User: The target is a thioredoxin family protein from Bacteroidota: MADMAQGNTQELQVLVFQRNDCSVCHAIEPKLKELFSRYALLQVKWIDVEEIPEMAGRYLVFTVPAVLLLYEGKEQFRLVRNFALSELEQKINKVLQYF

The starting binder is a nanobody: QVQLQESGGGLVQAGGSLRLSCAASGITFSNNFLAWYRQTPGKQRERIAIITDQGITKYVDSVKGRFTISRDDAKNTMYLQMNSLIPEDTAVYYCNLIAFSVTGRTDFWGRGTQVTVSS

Predicted structure:
Amino acid sequence: MADMAQGNTQELQVLVFQRNDCSVCHAIEPKLKELFSRYALLQVKWIDVEEIPEMAGRYLVFTVPAVLLLYEGKEQFRLVRNFALSELEQKINKVLQYF
Amino acid sequence: QVQLQESGGGLVQAGGSLRLSCAASGITFSNNFLAWYRQTPGKQRERIAIITDQGITKYVDSVKGRFTISRDDAKNTMYLQMNSLIPEDTAVYYCNLIAFSVTGRTDFWGRGTQVTVSS
Repeated sequence: MADMAQGNTQELQVLVFQRNDCSVCHAIEPKLKELFSRYALLQVKWIDVEEIPEMAGRYLVFTVPAVLLLYEGKEQFRLVRNFALSELEQKINKVLQYF
Repeated sequence: QVQLQESGGGLVQAGGSLRLSCAASGITFSNNFLAWYRQTPGKQRERIAIITDQGITKYVDSVKGRFTISRDDAKNTMYLQMNSLIPEDTAVYYCNLIAFSVTGRTDFWGRGTQVTVSS
């Protein structure tokens, strides 16, 4: 049965927590944009922790950059601060394979 | 084409209330963040309230307890309830849509609505 929605990918959200004065955040941002553009149905939100710190509080994000992947509102994984883009890609692909 | 249109502005006496609305066409509010800004002559535009797609809000101190941002995504409309208005609230109020994509975010703006609070 081909499910047009393949619902798992339409409900996948990525939260990227960052800050304007974060040099590591600025260094990885173009690479994150390129990586995420390879996934057709990701919903990516780019969150400035100074802009709305309550959002960082809700997800218990204490350092930036932080990348959280959520499926149906449930956190599947997070990577913070110093991580390889290849590690992030592997974790995303693993979630997509399961669903 | 994305268009945002504010309504509900006008003249009100101090202590009064107004409710601003912002309706959008060409883009949905769902999954995006929304904000209200205001600007007085000679000053930079100031964000006074923001609401996430999950309903998390933040206000600047000068409006906390008096203003309430809300959204109705089914109607593609955002609101600002303004109570206990004071002359210092006189400004042009702008609707702001923070639209997310895999390549970042894009801000869309309404044309603004004048709110004038007389003493």

Where do they meet?

Expert: The modelled site spans target strand residues V44 to I47, the loop at E51 and I52, and helices bearing K33, F36, S37, E54, M55, R58 and Y59. The binder uses all three CDRs and framework R47, numbered sequentially along its chain. Every structure and binding outcome here is computed, not measured.

User: What is the verdict on binder substitution F100→Q?

Expert: Beneficial, in the prediction. In CDR3, phenylalanine lies against target K45 and W46. Glutamine keeps the K45 contact and hydrogen-bonds to the W46 backbone, which may outweigh binder R47 losing its bond to the target E51 backbone. This mutant becomes the parent sequence.

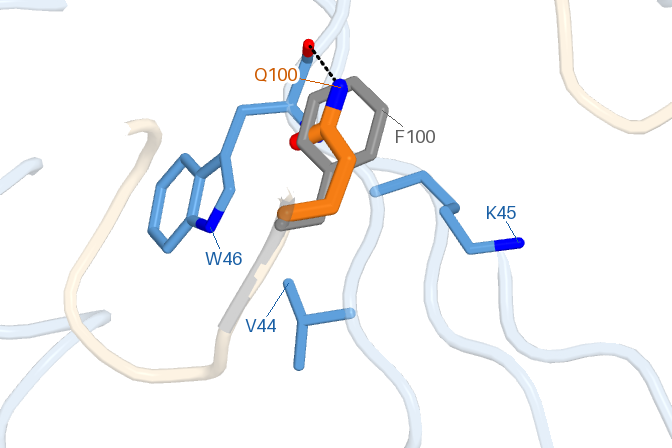
F100→Q beside target V44, K45 and W46, with the old side chain gray, the new one orange and target residues blue. These views use one predicted model apiece and draw its polar contacts as dashes; the discussion ignores those that don't recur across predictions.

User: Is binding lower or higher after V102→L?

Expert: Lower, as modelled. This CDR3 valine nestles against target F36, S37 and V44, whereas leucine meets F36 and L42. The longer side chain may fit that patch less well.

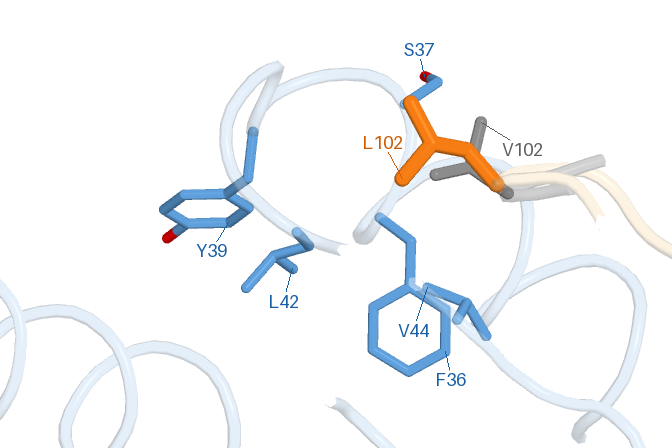
V102→L with target F36, S37, L42 and V44.

User: Which binds more tightly, F29→L + Q54→N + Q100→F or the parent sequence?

Expert: The parent sequence, by a wide predicted margin. Position 29 in CDR1 makes no lasting contact either way, position 54 in CDR2 only grazes the target, and F100 trades the bond to target W46 for packing. These contacts don't explain so large a loss.

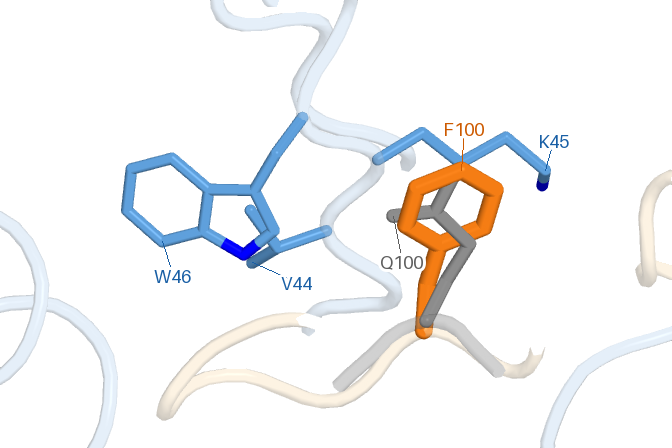
Q100→F with target V44, K45 and W46.

User: Is K58→S + Q100→F + T103→E an upgrade or a downgrade?

Expert: A predicted upgrade. In CDR2, S58 replaces a salt bridge to target E54 with a hydrogen bond and still touches target I52. F100 again rests on target K45 and W46, and E103 in CDR3 keeps the backbone bond to target K33. No substitution can be credited alone, and all three enter the parent sequence.

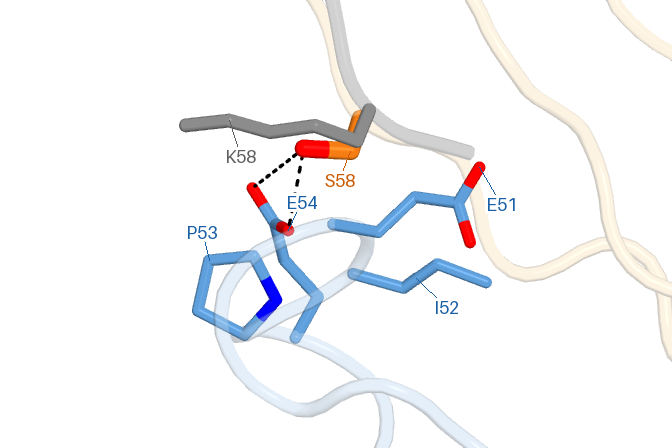
K58→S with target I52, P53 and E54.

User: Judge T52→W + S101→Y: does binding drop?

Expert: Yes, predicted binding drops sharply. T52 in CDR2 touches target I52, while tryptophan reaches target E54, M55 and R58. Y101 in CDR3 retains the backbone bond to target W46. Binder R47 and I50 lose hold of target E51, suggesting that the added bulk shifts the interface.

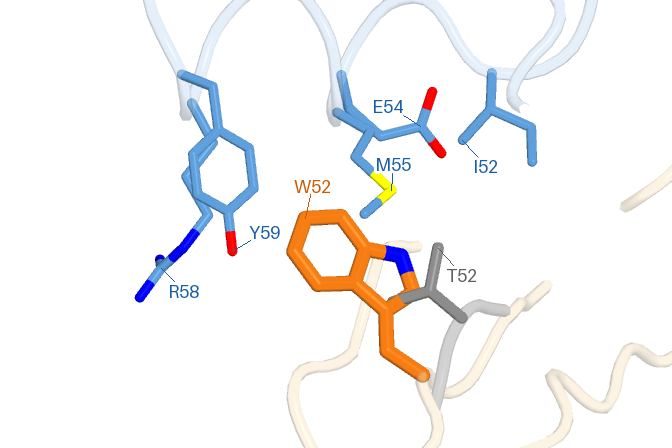
T52→W with target I52, E54, M55 and R58.

User: How does F33→A look for binding?

Expert: Very poor; modelled binding deteriorates greatly. The CDR1 ring lies across target K45, I47 and I52, and alanine probably leaves a gap there. The mutant cannot be placed reliably, so its contacts are unknown.

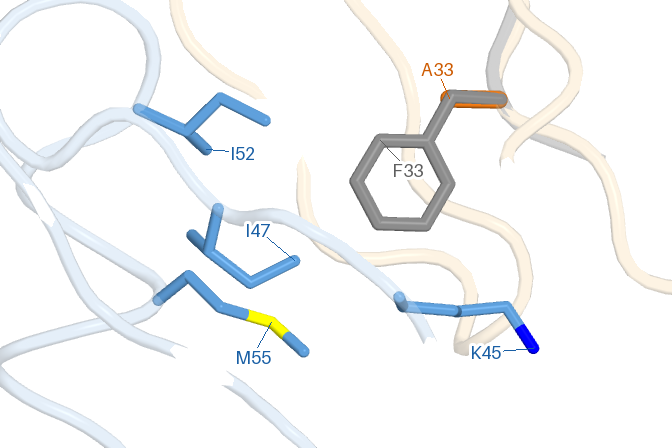
F33→A laid onto the parent sequence's pose, with target K45, I47 and I52.

User: What is the verdict on T52→N + T57→N + G104→Y?

Expert: Strongly detrimental, as predicted. In the parent sequence, T52 contacts target I52, T57 in CDR2 brushes target E54, and G104 in CDR3 skims target K33 and W46. The mutant has no dependable bound arrangement, leaving the cause open.

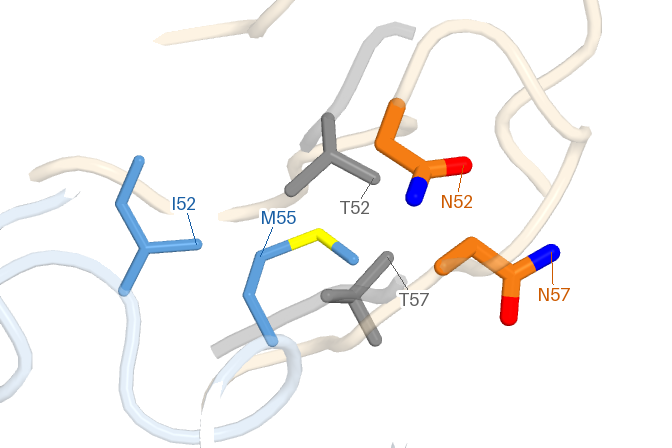
T52→N + T57→N with target I52 and M55.

User: Is binding lower or higher after D53→E + V102→M?

Expert: Much lower, in the model. E53 in CDR2 keeps the salt bridge to target K45 and adds a hydrogen bond to target Q13. M102 adds target V44 to valine's F36 and S37 contacts. Those gains leave the decline unexplained.

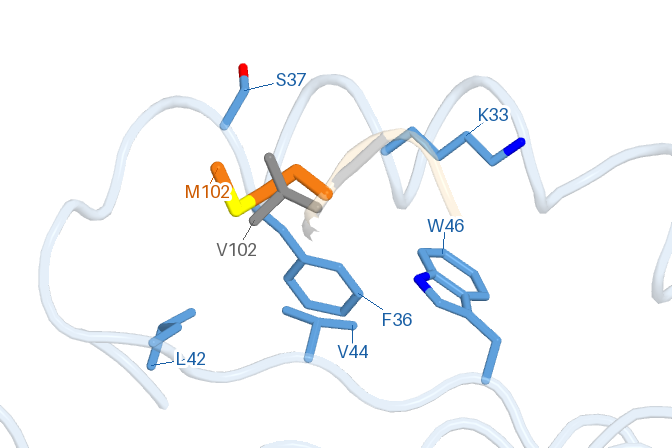
V102→M with target F36, S37 and V44.

User: Compare S58→D with the parent sequence: which binds more tightly?

Expert: The parent sequence is expected to. Serine touches target I52 and hydrogen-bonds to target E54. Aspartate loses both interactions and puts a negative charge against that glutamate, so repulsion is a likely cause.

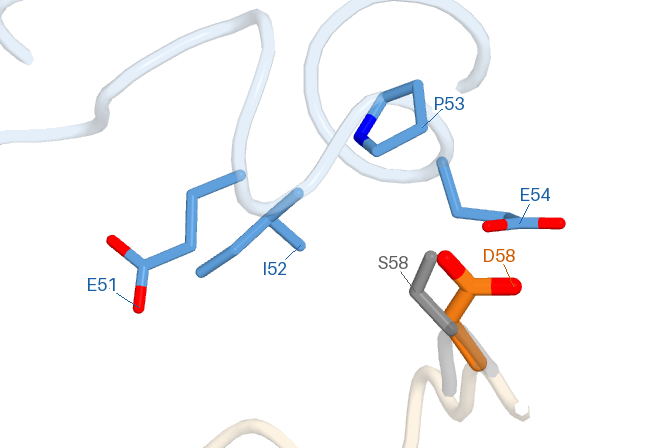
S58→D with target I52, P53 and E54.

User: Is Q54→Y + S101→R an upgrade or a downgrade?

Expert: A predicted downgrade. Tyrosine gives up glutamine's hydrogen bond to target Y59, bonding instead to target Q13 and K45 and leaning on M55. R101 keeps the backbone bond to target W46. Binder I50 and S58 lose contacts with the target loop, which may offset the new ones.

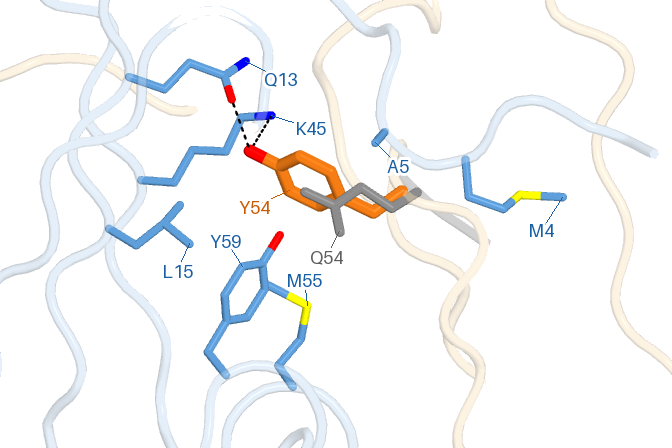
Q54→Y with target Q13, K45, M55 and Y59.

User: Judge S101→R alone: does binding drop?

Expert: No, computed binding holds about steady, and the parent sequence stays. Both residues bond to target W46 through the backbone, which may explain the tolerance. This points to Q54→Y as the previous mutant's liability.

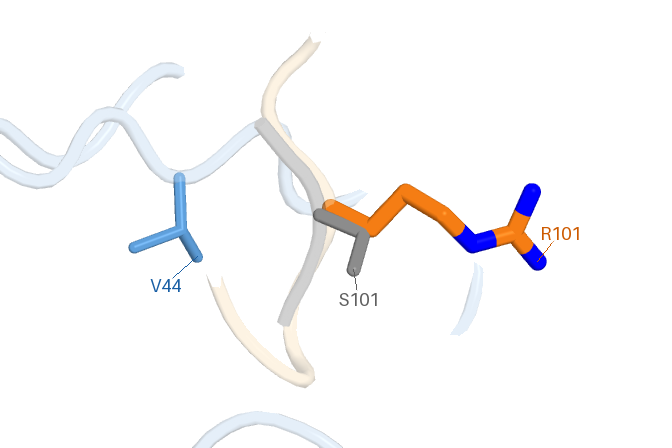
S101→R with target V44.

User: How does F33→L + S101→R look?

Expert: Poor; predicted binding deteriorates. Leucine keeps target I52 but loses K45 and I47, and binder R47 loses its salt bridge to target E51. R101 holds its backbone bond and is neutral alone, so the missing ring is the likelier cause.

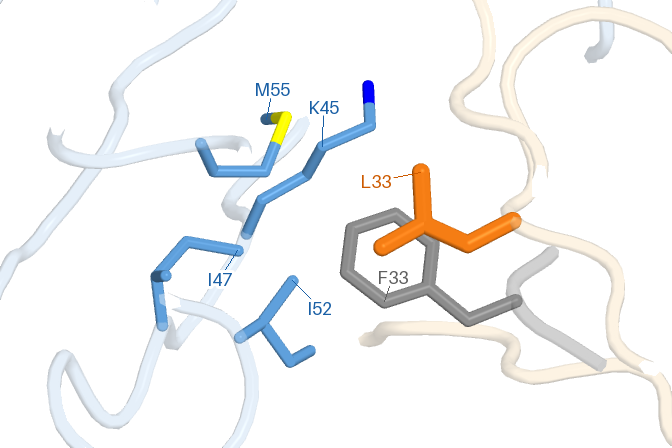
F33→L with target K45, I47 and I52.

User: And the verdict on F33→M?

Expert: Detrimental, in the model. Methionine also retains only target I52 from the ring's contacts. A flexible hydrophobic chain seems unable to replace a broad aromatic face.

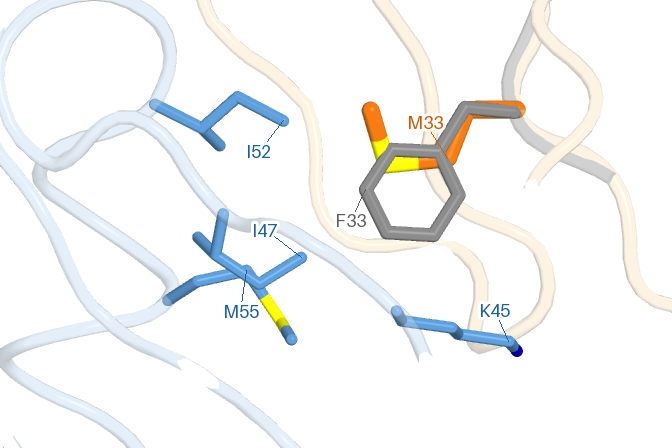
F33→M with target K45, I47 and I52.

User: Is binding lower or higher after F33→M + G104→P?

Expert: Far lower, as computed. M33 again loses target K45 and I47. Proline presses on target E29 and W46, where glycine makes little contact, and binder E103 swaps its backbone bond to target K33 for a salt bridge. Proline may deepen the loss by reshaping CDR3.

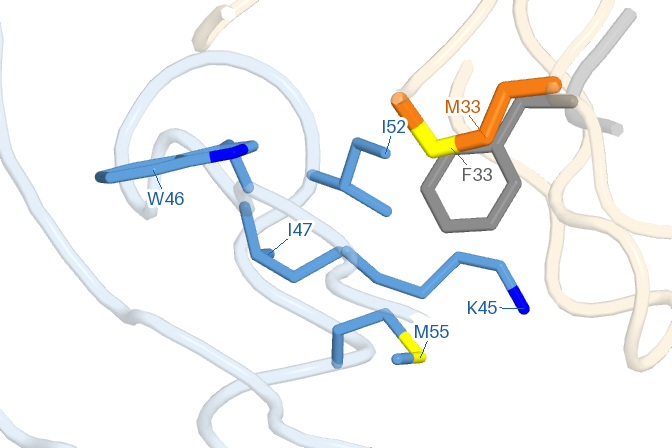
F33→M with target K45, W46, I47 and I52.

User: Which binds more tightly, G104→R or the parent sequence?

Expert: The parent sequence is predicted to, by far. Arginine, like glycine, only skims target K33 and W46, so contacts offer no explanation. The loop may need glycine's small size or backbone freedom.

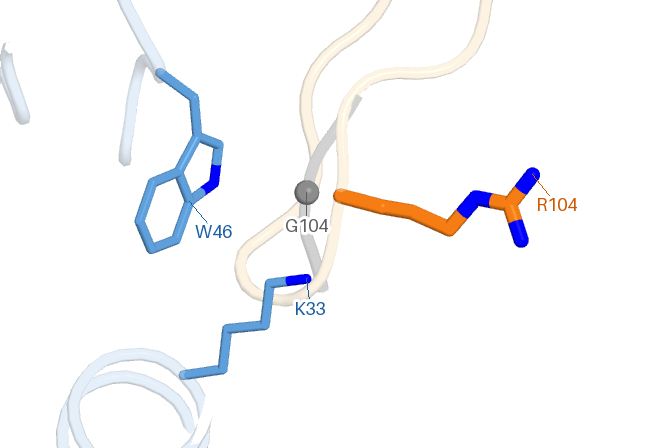
G104→R with target K33 and W46.

User: Is D53→N + S58→D + R105→S an upgrade or a downgrade?

Expert: A large predicted downgrade, with no trustworthy placement on the target. The substitutions remove the charges that pair D53 with target K45 and CDR3's R105 with target E51, and add the aspartate already unfavorable at position 58. All three could contribute.

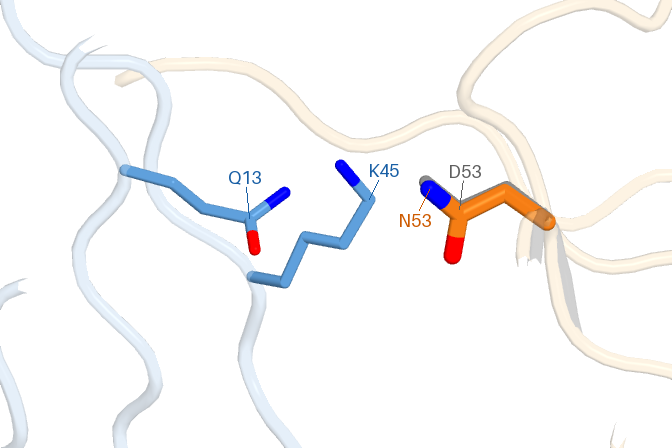
D53→N laid onto the parent sequence's pose, with target Q13 and K45.

User: Judge D53→E alone: does binding drop?

Expert: No, modelled binding is essentially unchanged, and the parent sequence keeps D53. Glutamate touches target K45 without the salt bridge, suggesting that this pairing is dispensable. V102→M thus looks the likelier problem in D53→E + V102→M.

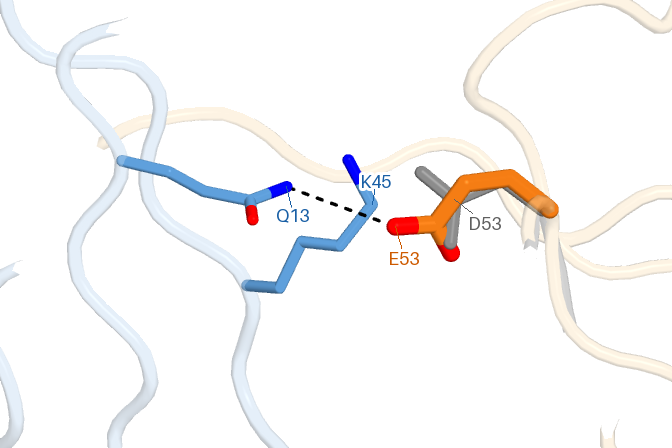
D53→E with target Q13 and K45.

User: How does F33→Y + Q54→E look?

Expert: Promising: predicted binding improves. Y33 keeps a ring against target K45 and I52, though it loses I47. Binder E54 preserves the hydrogen bond to target Y59, lies against target M55 and Y59, and gains a salt bridge to target R58. That charge pairing plausibly helps, but neither substitution appears alone. Both join the parent sequence.

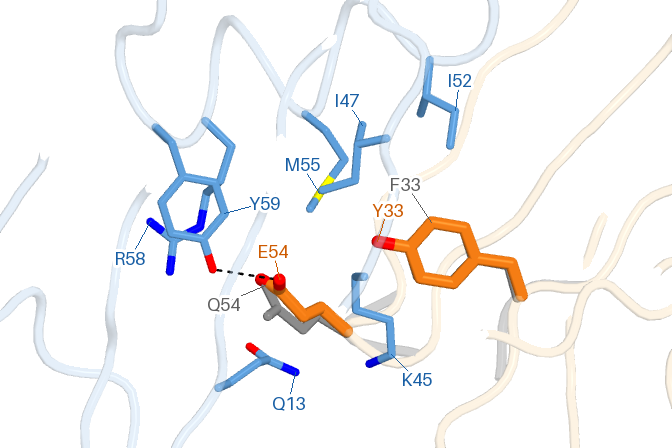
F33→Y + Q54→E with target K45, I52, M55, R58 and Y59.

User: What is the verdict on T52→V?

Expert: Detrimental, as predicted. Threonine touches target I52 and M55, while valine keeps only M55. Binder E54 also loses its M55 contact and its hydrogen bond to target Y59. Since valine is similar in size, threonine's hydroxyl may help position CDR2.

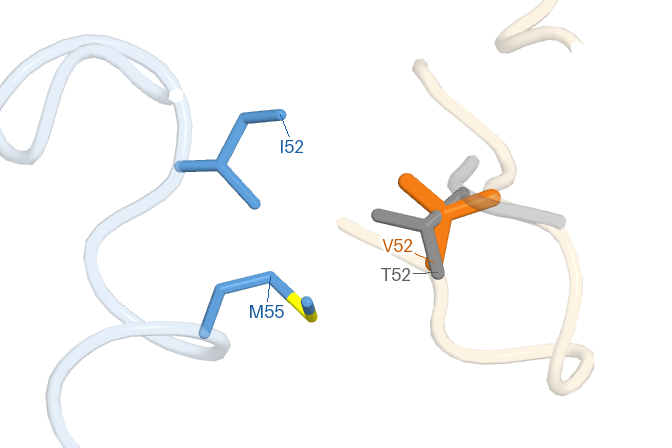
T52→V with target I52 and M55.

User: Which design is best overall?

Expert: The one carrying F33→Y + Q54→E + K58→S + T103→E, with F100 restored. Its interface is modelled with confidence, and it is predicted to bind far better than the start.

Its sequence is: QVQLQESGGGLVQAGGSLRLSCAASGITFSNNYLAWYRQTPGKQRERIAIITDEGITSYVDSVKGRFTISRDDAKNTMYLQMNSLIPEDTAVYYCNLIAFSVEGRTDFWGRGTQVTVSS

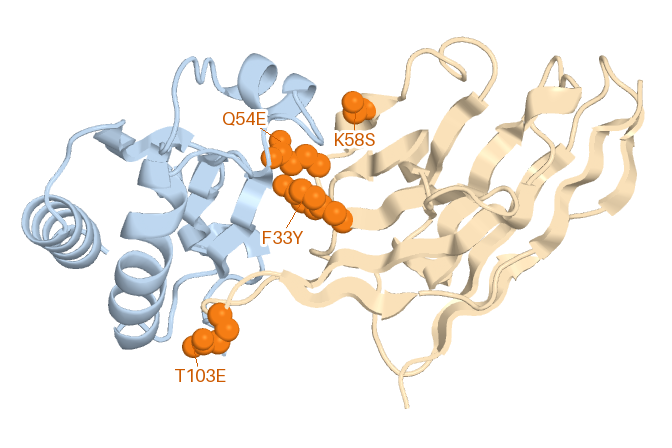
The final complex, with the target pale blue, the binder pale orange and side chains that differ from the start as orange spheres.

User: What does this target want from a binder?

Expert: The predictions favor an aromatic ring at binder position 33, over target K45 and I52. In CDR2 they favor threonine at 52, glutamate at 54 facing target R58 and Y59, and a small neutral serine at 58 beside target E54, though the last two arrive alongside other substitutions. Binder R47 and R105 supply positive charges for target E51, and D53 pairs with target K45.

In CDR3, the favored design has F100 against target K45 and W46, although glutamine does better in the starting background. It also has backbone bonds from 101 and 103, a compact valine at 102 and glycine at 104. Glutamate at 53 and arginine at 101 are tolerated. The predictions argue against losing the ring at 33, replacing T52 or G104, putting tyrosine at 54 or aspartate at 58, and lengthening the side chain at 102.